# Designing a minibinder for the long helix of YajI

A binder for this site on YajI, an uncharacterized Escherichia coli lipoprotein, has to satisfy two kinds of chemistry. A long helix presents methionine, valine and leucine side chains interspersed with polar ones, while the adjoining loops and strands offer serines and charged groups. The problem is to cover the greasy surface without leaving its polar neighbors cut off from water and unpaired.

Target sequence: CVQQSEVRQMKHSVSTLNQEMTQLNQETVKITQQNRLNAKSSSGVYLLPGAKTPARLESQIGTLRMSLVNITPDADGTTLTLRIQGESNDPLPAFSGTVEYGQIQGTIDNFQEINVQNQLINAPASVLAPSDVDIPLQLKGISVDQLGFVRIHDIQPVMQ

Starting binder, 73 residues with two helices: PNLESMSPGQREARQRRLREQARRLREVQRGMRIIMNPAIRYLREFEAKLGPGDTEERAWIREQIAMFQSMIQ

Predicted starting complex, target first:
């Protein structure tokens, strides 16, 4: 015979685990979406906020590992940091690029990008290698819940 | 560039990136199974301790097991 207190403890533990597993399950859905977008794309790299996994971009300044961190609401939209890691022994030069962002609508098999906006980014030359570059971004006009993707493209060195 | 117009070297680099991304997905899924399988076992053992009158508790447990199994399938 199982006591009521044992039932309550079991339900609490399982409910906590359910919350954690639901979050991990949503993460796998986002990773799958990110992988499919990057498999279809011939230029640039897609980063989805919920995927929590970096992706590589082959660029004029080398292979870059990119990720999104610290995604938070802001009065006018969403604030985040674009983390860019160079993979070579040479420090990254100063560079510019384009950040595209918007909403994704549809299923995992049939994505549509809507309300897409673009923003230019710049970074100064790195001193050390391997380079870690953090670029703070303010994405206006889109809430954290609406932000479906970020795409980085047209990375180019800048003369200094 | 178009996938069909890529050089062999460009295709190899792209495939390497895609394999790395797929590896990350498998790592998360493996982590879920490592956690979920003992949880399912625990629930089944708890269900076995229930008496004939604990019908609501048994139904709840079976629902949780089904939900966890759907996530790892």
């Amino acid at each position: 015979c199982v006591q009521q207190s044992e039932v309550r403890q079991m339900k609490h533990s399982v409910s906590t685990l359910n919350q954690e597993m639901t979050q991990l399950n949503q993460e796998t859905v986002k990773i799958t979406q990110q992988n499919r977008l990057n498999a279809k794309s011939s230029s640039g790299v897609y980063l989805l906020p919920g995927a929590k996994t970096p992706a590589r971009l082959e660029s004029q300044i080398g292979t870059l590992r990119m990720s999104l961190v610290n995604i938070t609401p802001d009065a006018d939209g969403t604030t985040l940091t674009l983390r860019i890691q160079g993979e070579s022994n040479d420090p990254l030069p100063a560079f510019s690029g384009t950040v595209e962002y918007g909403q994704i609508q549809g299923t995992i098999d049939n994505f549509q990008e809507i309300n897409v906006q673009n923003q230019l980014i710049n970074a100064p030359a790195s001193v050390l290698a391997p380079s870690d570059v953090d670029i703070p971004l303010q994405l206006k006009g889109i809430s954290v819940d609406q932000l479906g993707f970020v795409r980085i493209h047209d990375i180019q060195p800048v003369m200094q | 560039p178009n996938l069909e117009s890529m050089s062999p070297g460009q295709r190899e680099a792209r495939q390497r990136r895609l394999r790395e991304q797929a590896r990350r997905l498998r790592e998360v899924q493996r982590g879920m199974r490592i956690i979920m399988n003992p949880a399912i076992r625990y629930l089944r053992e708890f269900e076995a301790k229930l008496g004939p009158g604990d019908t609501e508790e048994r139904a709840w447990i079976r629902e949780q097991i089904a939900m966890f199994q759907s996530m790892i399938q």

All structures and binding effects here, however plausible, are computed predictions rather than measurements. Each step applies one or more replacements to the working design, meaning the best binder so far.

## The middle of the target helix and its two ends

Step 1 is Q29R, which is predicted to bind about as well as the starting design. Binder Gln29, in the first helix, only grazes target Thr28, and arginine does the same. The added charge appears to find no partner, and the start remains the working design.

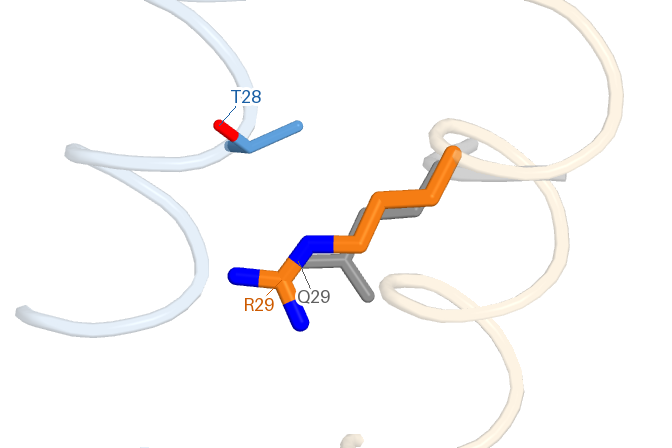
Q29R beside target Thr28, with the old side chain gray, the new one orange and target residues blue. Here and below, any dashes link polar atoms that lie close in one sampled model; the text goes by what most predictions agree on, which may be fewer bonds.

Step 2 adds Q21H/W60L/I61Y, which is expected to make binding far weaker. Beforehand, binder Gln21 rests against target Asn35 and hydrogen-bonds to it through the backbone. In the binder's second helix, Trp60 covers target Met10, Lys11 and Val14, and binder Ile61 also touches that methionine. The variant has no reliable modelled placement, so contacts cannot identify the damaging replacement, and none is kept.

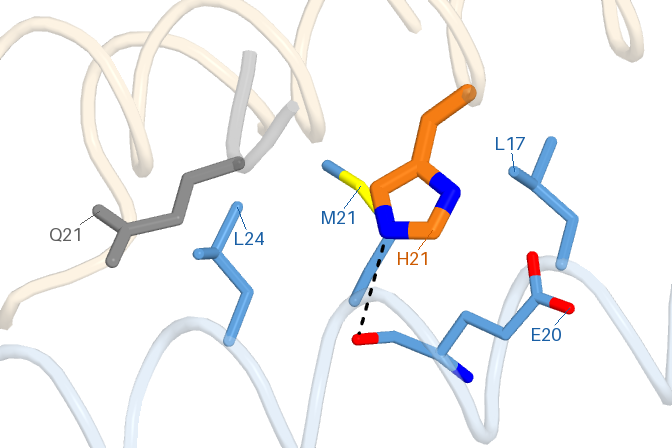
Q21H with target Leu17, Glu20, Met21 and Leu24, the old binder overlaid on the new pose.

In step 3, E4D is computed to leave binding essentially flat. Position 4 lies in the binder's N-terminal loop, where neither acid holds a steady target contact. Shortening the side chain seems to matter little in this setting, and Glu4 stays.

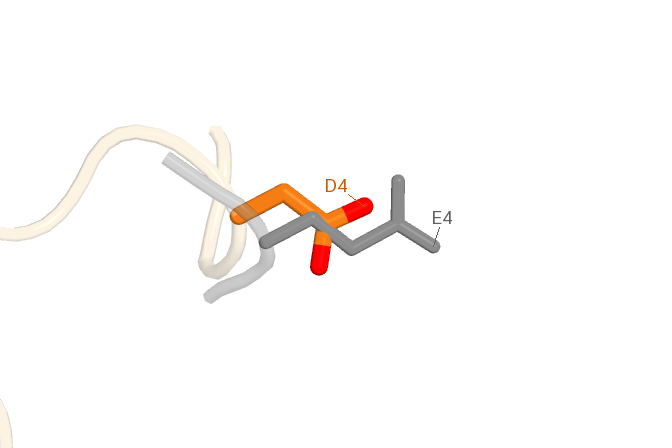
E4D, with no target residue near enough to be drawn.

Step 4 applies L3T/R14W/Y42Q, which strongly disfavors predicted binding. Binder Tyr42 lies against target Met10, whereas glutamine hardly reaches it, and binder Trp60 and Ile61 lose that methionine too. Binder Trp14 retains a hydrogen bond to the backbone of target Ala39 but loses the packing there, and binder Thr3 has no lasting contact. Uncovering the methionine is a plausible cost, though no replacement is isolated. The set is dropped.

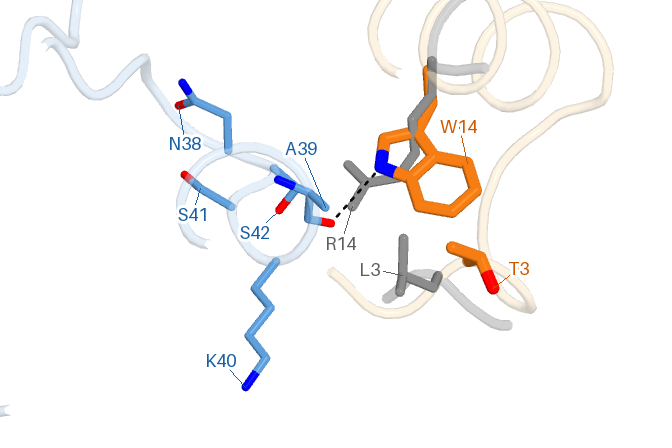
R14W and L3T near the target stretch from Asn38 to Ser42.

In step 5, P1N/W60F/M71L underperforms the working design in predicted binding. Binder Phe60 covers the same target residues as tryptophan, while binder Leu71 holds target Met21 and Asn25 but lets go of Thr22. Binder Asn1 trades proline's packing on target Ser42 for extra hydrogen bonds, and binder Arg14 loses its bond to target Ala39. The cause is unclear, and the working design stands.

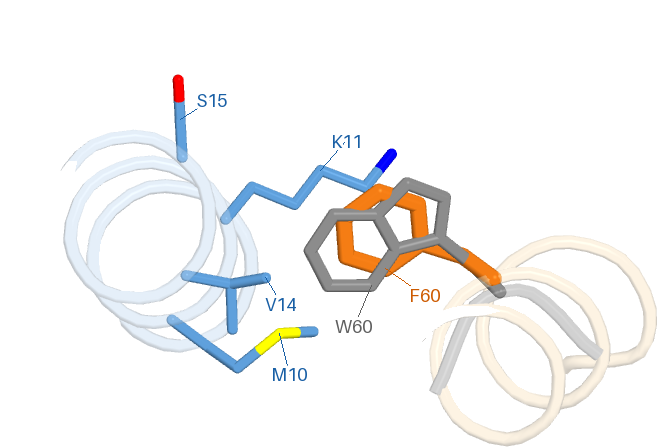
W60F against target Met10, Lys11, Val14 and Ser15.

## The binder's N-terminal loop and first helix

Step 6, L3V, is modelled as binding about as well as the working design. Binder Leu3 only brushes target Ala39, while valine makes a backbone hydrogen bond to target Ser42. Polar contacts disappear elsewhere, so one new bond need not mean a net gain. Leucine stays.

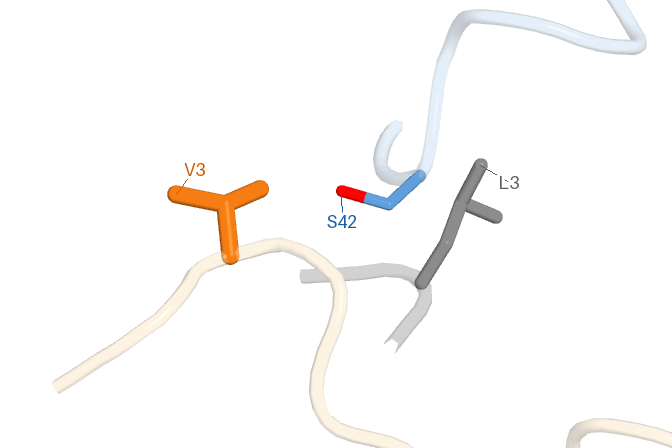
L3V near target Ser42, with the old binder superimposed on the new pose.

Step 7 adds M6L/Q21N/L25V, which is expected to tighten binding. Binder Leu6 settles against target Glu58, where methionine had no steady partner. Binder Asn21 hydrogen-bonds to target Asn35 through its side chain, where glutamine used its backbone, and binder Val25 still covers target Thr28 and Ile31. The shorter side chains may seat the helix more comfortably, although binder Glu20 loses its salt bridges. Credit belongs to the whole set, which is carried forward.

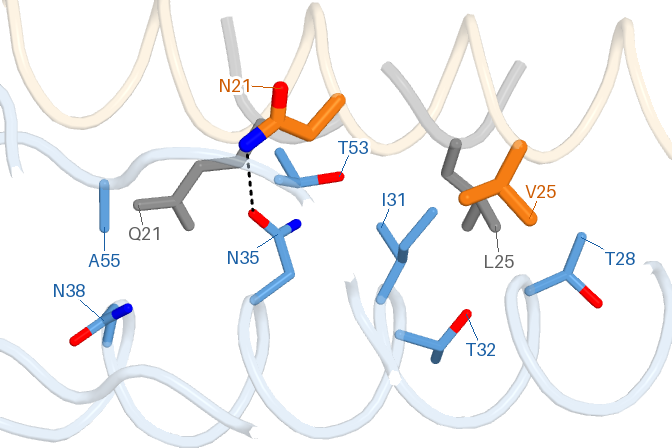
L25V and Q21N facing target Thr28, Ile31, Thr32 and Asn35.

In step 8, E4D is computed to be slightly positive for binding. In this working design binder Glu4 touches target Ser42 and Ser43. Aspartate keeps only the latter and sits near the like charge of target Asp154, so the contacts do not explain the gain. It is kept, and the contrast with step 3 suggests that a replacement's effect can depend on its background.

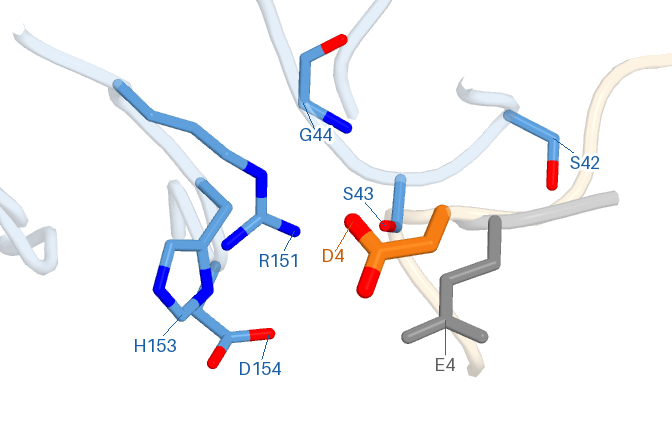
E4D among target Ser42, Ser43, Arg151 and Asp154.

## The target strands and the binder's second helix

Step 9 applies R17E/W60Q/F68S, which disfavors predicted binding. Binder Glu17 turns a like-charge encounter with target Arg56 into a salt bridge, though arginine's bridge to target Glu58 goes. Binder Gln60 and Ser68 hydrogen-bond to target Lys11 and Asn18, respectively, but the aromatic cover over target Met10, Val14 and Leu17 is gone. Exposed polar bonds probably cannot repay that lost burial, and the set is discarded.

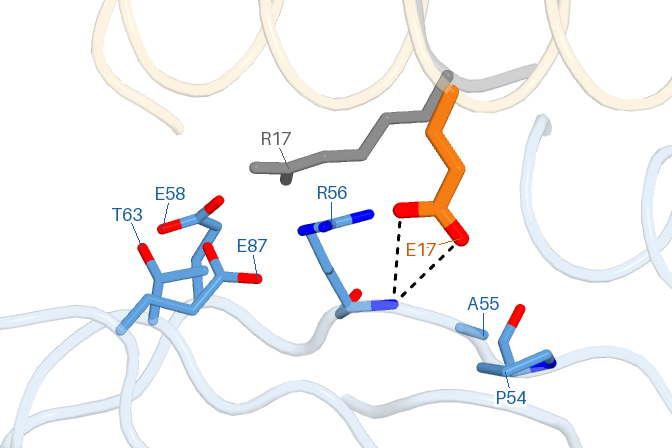
R17E beside target Ala55, Arg56 and Glu58.

In step 10, L3F/Q64N/M71L roughly matches the working design in predicted binding. Binder Asn64 preserves glutamine's contact with target Val14 and its hydrogen bond to target Asn18. Binder Leu71 holds target Met21 and Asn25 and adds Thr22, while binder Phe3 stays on target Gln60. Similar chemistry seems to do similar work, and nothing is adopted.

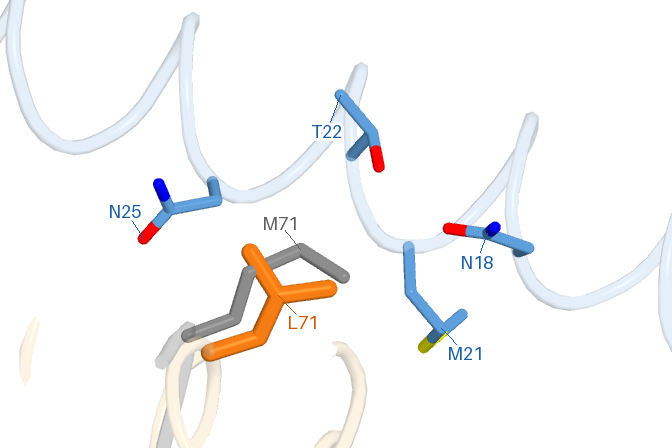
M71L with target Asn18, Met21, Thr22 and Asn25.

Step 11, Q10R/V28I/Q64F, is predicted to bind worse than the working design. Binder Ile28 extends from target Thr28 to Leu24 and Glu27, while binder Arg10 has only a marginal hold on target Glu58, which glutamine packed against. Binder Phe64 covers target Val14 and Asn18 but cannot supply the former hydrogen bond. Covering an amide without pairing it may be the cost, and all three are left behind.

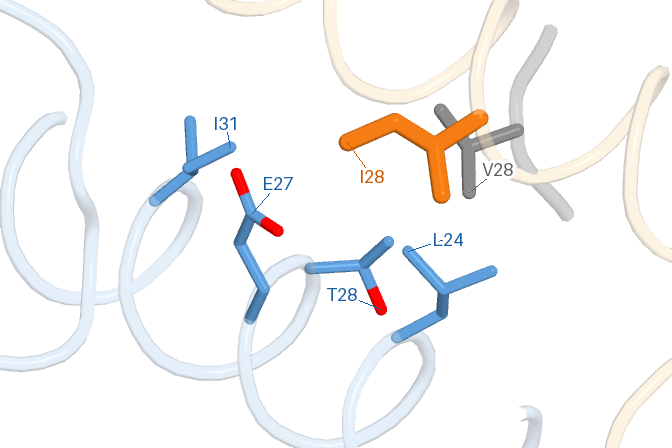
V28I against target Leu24, Glu27, Thr28 and Ile31.

## Around target Met10 and Arg56

Step 12 adds R17Q/F46M/M67I, which is expected to strengthen binding. Binder Gln17 removes a positive charge beside target Arg56, at the price of the salt bridge to target Glu58. Binder Met46 touches target Glu6 and Met10, giving up phenylalanine's reach to Val2 and Val7, and nearby binder Lys49 gains a salt bridge to target Glu6. Binder position 67 skims target Asn18 either way. Better electrostatics could contribute, but the three are not separated and enter the working design together.

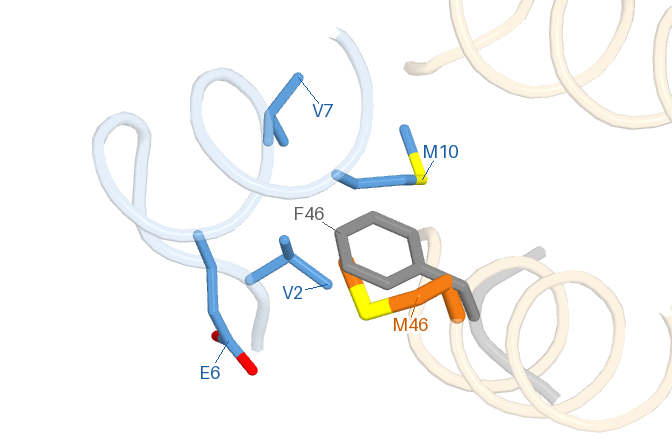
F46M near target Val2, Glu6, Val7 and Met10.

In step 13, Q15L/M36L/Q64N is computed to be about flat for binding. Binder position 15 has no steady contact before or after. Binder Leu36 adds target Leu17 to the existing contact with Met21, and binder Asn64 again preserves the bond to target Asn18. Packing lost elsewhere may offset the additions, and the working design is unchanged.

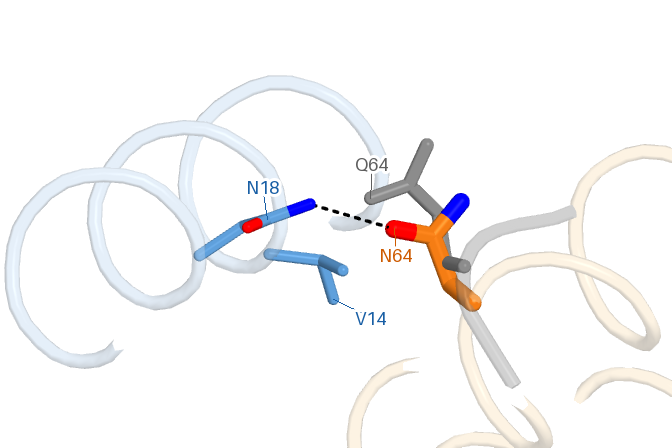
Q64N next to target Val14 and Asn18.

Step 14 applies Q17Y/Y42R/L43I, which disfavors modelled binding. Binder Tyr17 gains a hydrogen bond to target Gln34 and lies across target Ala55 and Arg56. However, binder Tyr42 and Leu43 each covered target Met10 and Val14, whereas arginine scarcely meets the methionine and isoleucine keeps only the valine. As in step 4, thinner cover on this patch is a likely cost. The set is not kept.

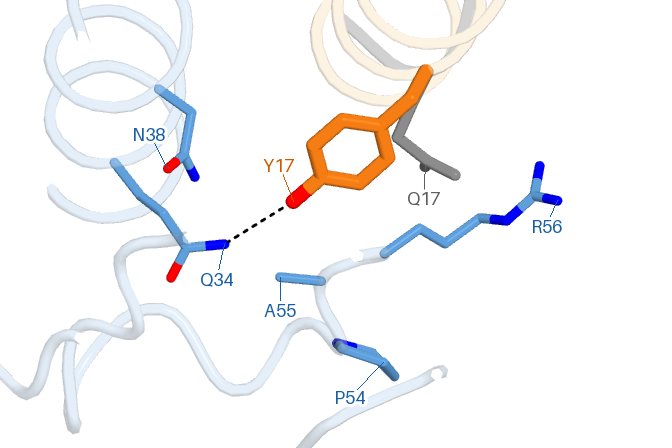
Q17Y among target Gln34, Asn38, Ala55 and Arg56.

## Where the target helix meets its loops and strands

In step 15, P1S/R14H/L43V falls short of the working design in predicted binding. Binder Arg14 donates hydrogen bonds to the backbone of target Asn38 and Ser41, while the shorter histidine only packs nearby. Binder Val43 keeps target Met10 but loses Val14, and binder Ser1 makes little contact. The whole binder also shifts, making the cause hard to assign, and the replacements are dropped.

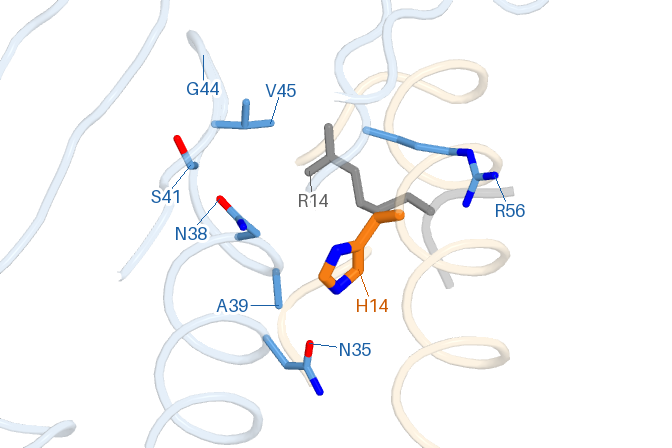
R14H with target Asn35, Asn38, Ala39 and Ser41.

Step 16, Q10R alone, is predicted to bind about as well as the working design. Arginine keeps binder Gln10's contact with target Glu58 and adds a hydrogen bond to the backbone of target Ser59, without forming a salt bridge. Glutamine stays. This points toward the other replacements in step 11, though the background has since changed.

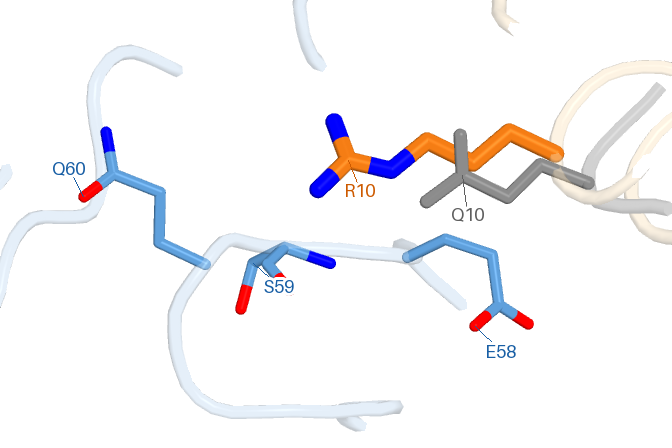
Q10R beside target Glu58, Ser59 and Gln60.

## Along the target helix

Step 17 adds M71L, which is expected to make little difference to binding. Near the end of the binder's second helix, leucine retains methionine's contacts with target Met21 and Asn25 and also reaches Thr22. Either hydrophobic side chain appears adequate, and methionine remains.

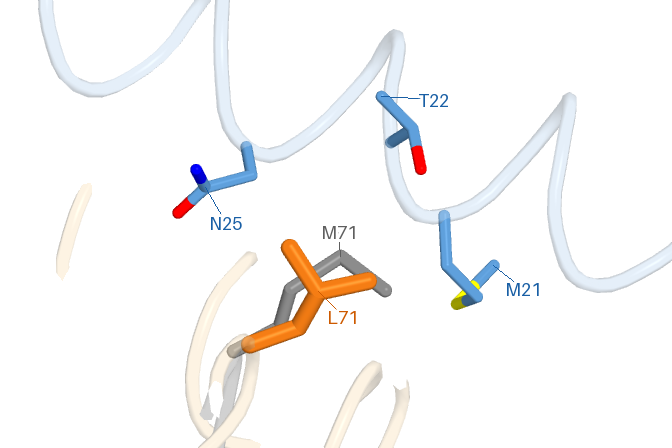
M71L against target Met21, Thr22 and Asn25.

In step 18, W60F is computed to leave binding about level. Binder Phe60 spans target Met10, Lys11 and Val14 just as tryptophan does, suggesting that the smaller ring suffices. Tryptophan is retained. Together with step 17, this hints that the loss in step 5 comes from P1N, the combination or the earlier background.

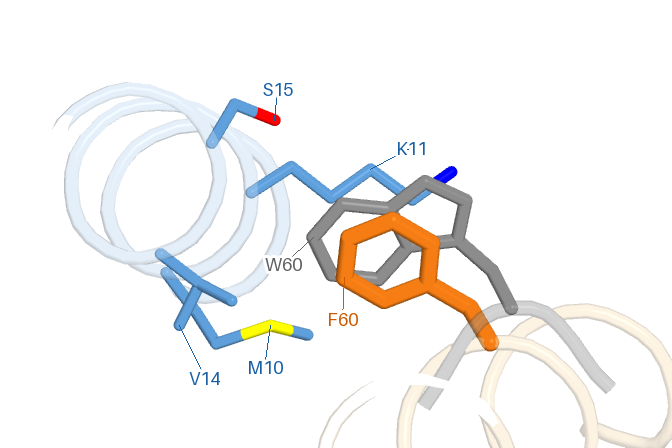
W60F facing target Met10, Lys11, Val14 and Ser15.

Step 19 applies R24H/I35V/W60V, which heavily disfavors predicted binding. In the working design, binder Arg24 hydrogen-bonds to target Thr53, binder Ile35 covers target Leu17 and Met21, and binder Trp60 lies over the target's Met10 patch. Shrinking all three may remove too much support, but the variant cannot be placed with confidence, so its contacts are unknown. It is set aside.

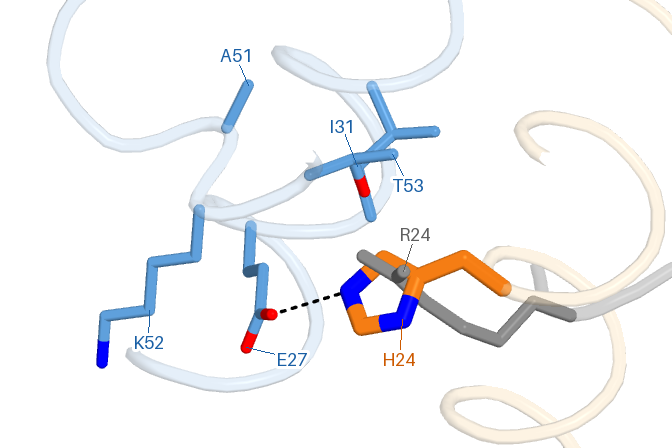
R24H near target Glu27, Ile31, Lys52 and Thr53.

## The interface as a whole

The best design overall comes from step 12 and carries E4D/M6L/R17Q/Q21N/L25V/F46M/M67I. It is predicted to bind far better than the start, with a confidently modelled interface.

Final sequence: PNLDSLSPGQREARQRQLRENARRVREVQRGMRIIMNPAIRYLREMEAKLGPGDTEERAWIREQIAIFQSMIQ

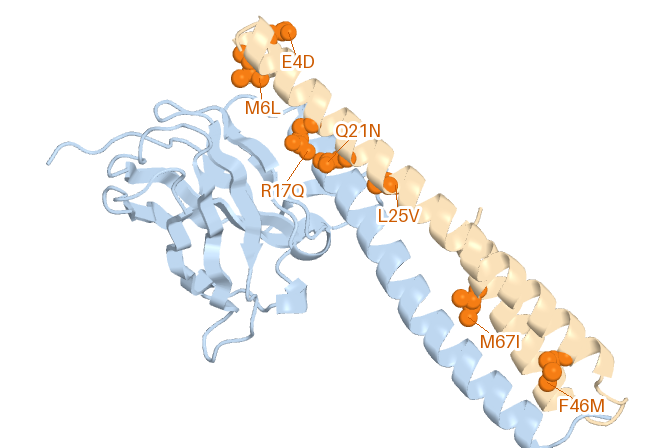
The final complex, with the target pale blue, the binder pale orange and side chains that differ from the start as orange spheres.

The predictions favor continuous hydrophobic cover along target Met10, Val14, Leu17 and Met21. Binder Tyr42, Leu43, Met46, Trp60 and Ile61 enclose one end, and binder Phe68, Ile35, Met32, Met36 and Met71 continue the strip. On the binder, position 60 does best with an aromatic ring, either tryptophan or phenylalanine, and position 71 accepts methionine or leucine.

Farther along, the favored design sets compact valines at binder positions 25 and 28 against target Thr28. Target amides are paired with amides: binder Asn21 meets target Asn35, and glutamine or asparagine at binder position 64 meets target Asn18. Binder Arg14 and Arg24 supply long hydrogen-bond donors, while binder Gln17 leaves a neutral group beside target Arg56.

The predictions disfavor sets that shrink the binder's aromatics at 42, 60 or 68 to aliphatic or polar residues, swap its Leu43 for a beta-branched side chain, or remove the hydrogen bonds of its Arg14 or Gln64. These preferences are inferred from combined replacements, but their direction is consistent: keep the target helix covered, and avoid trading that cover for extra polar contacts.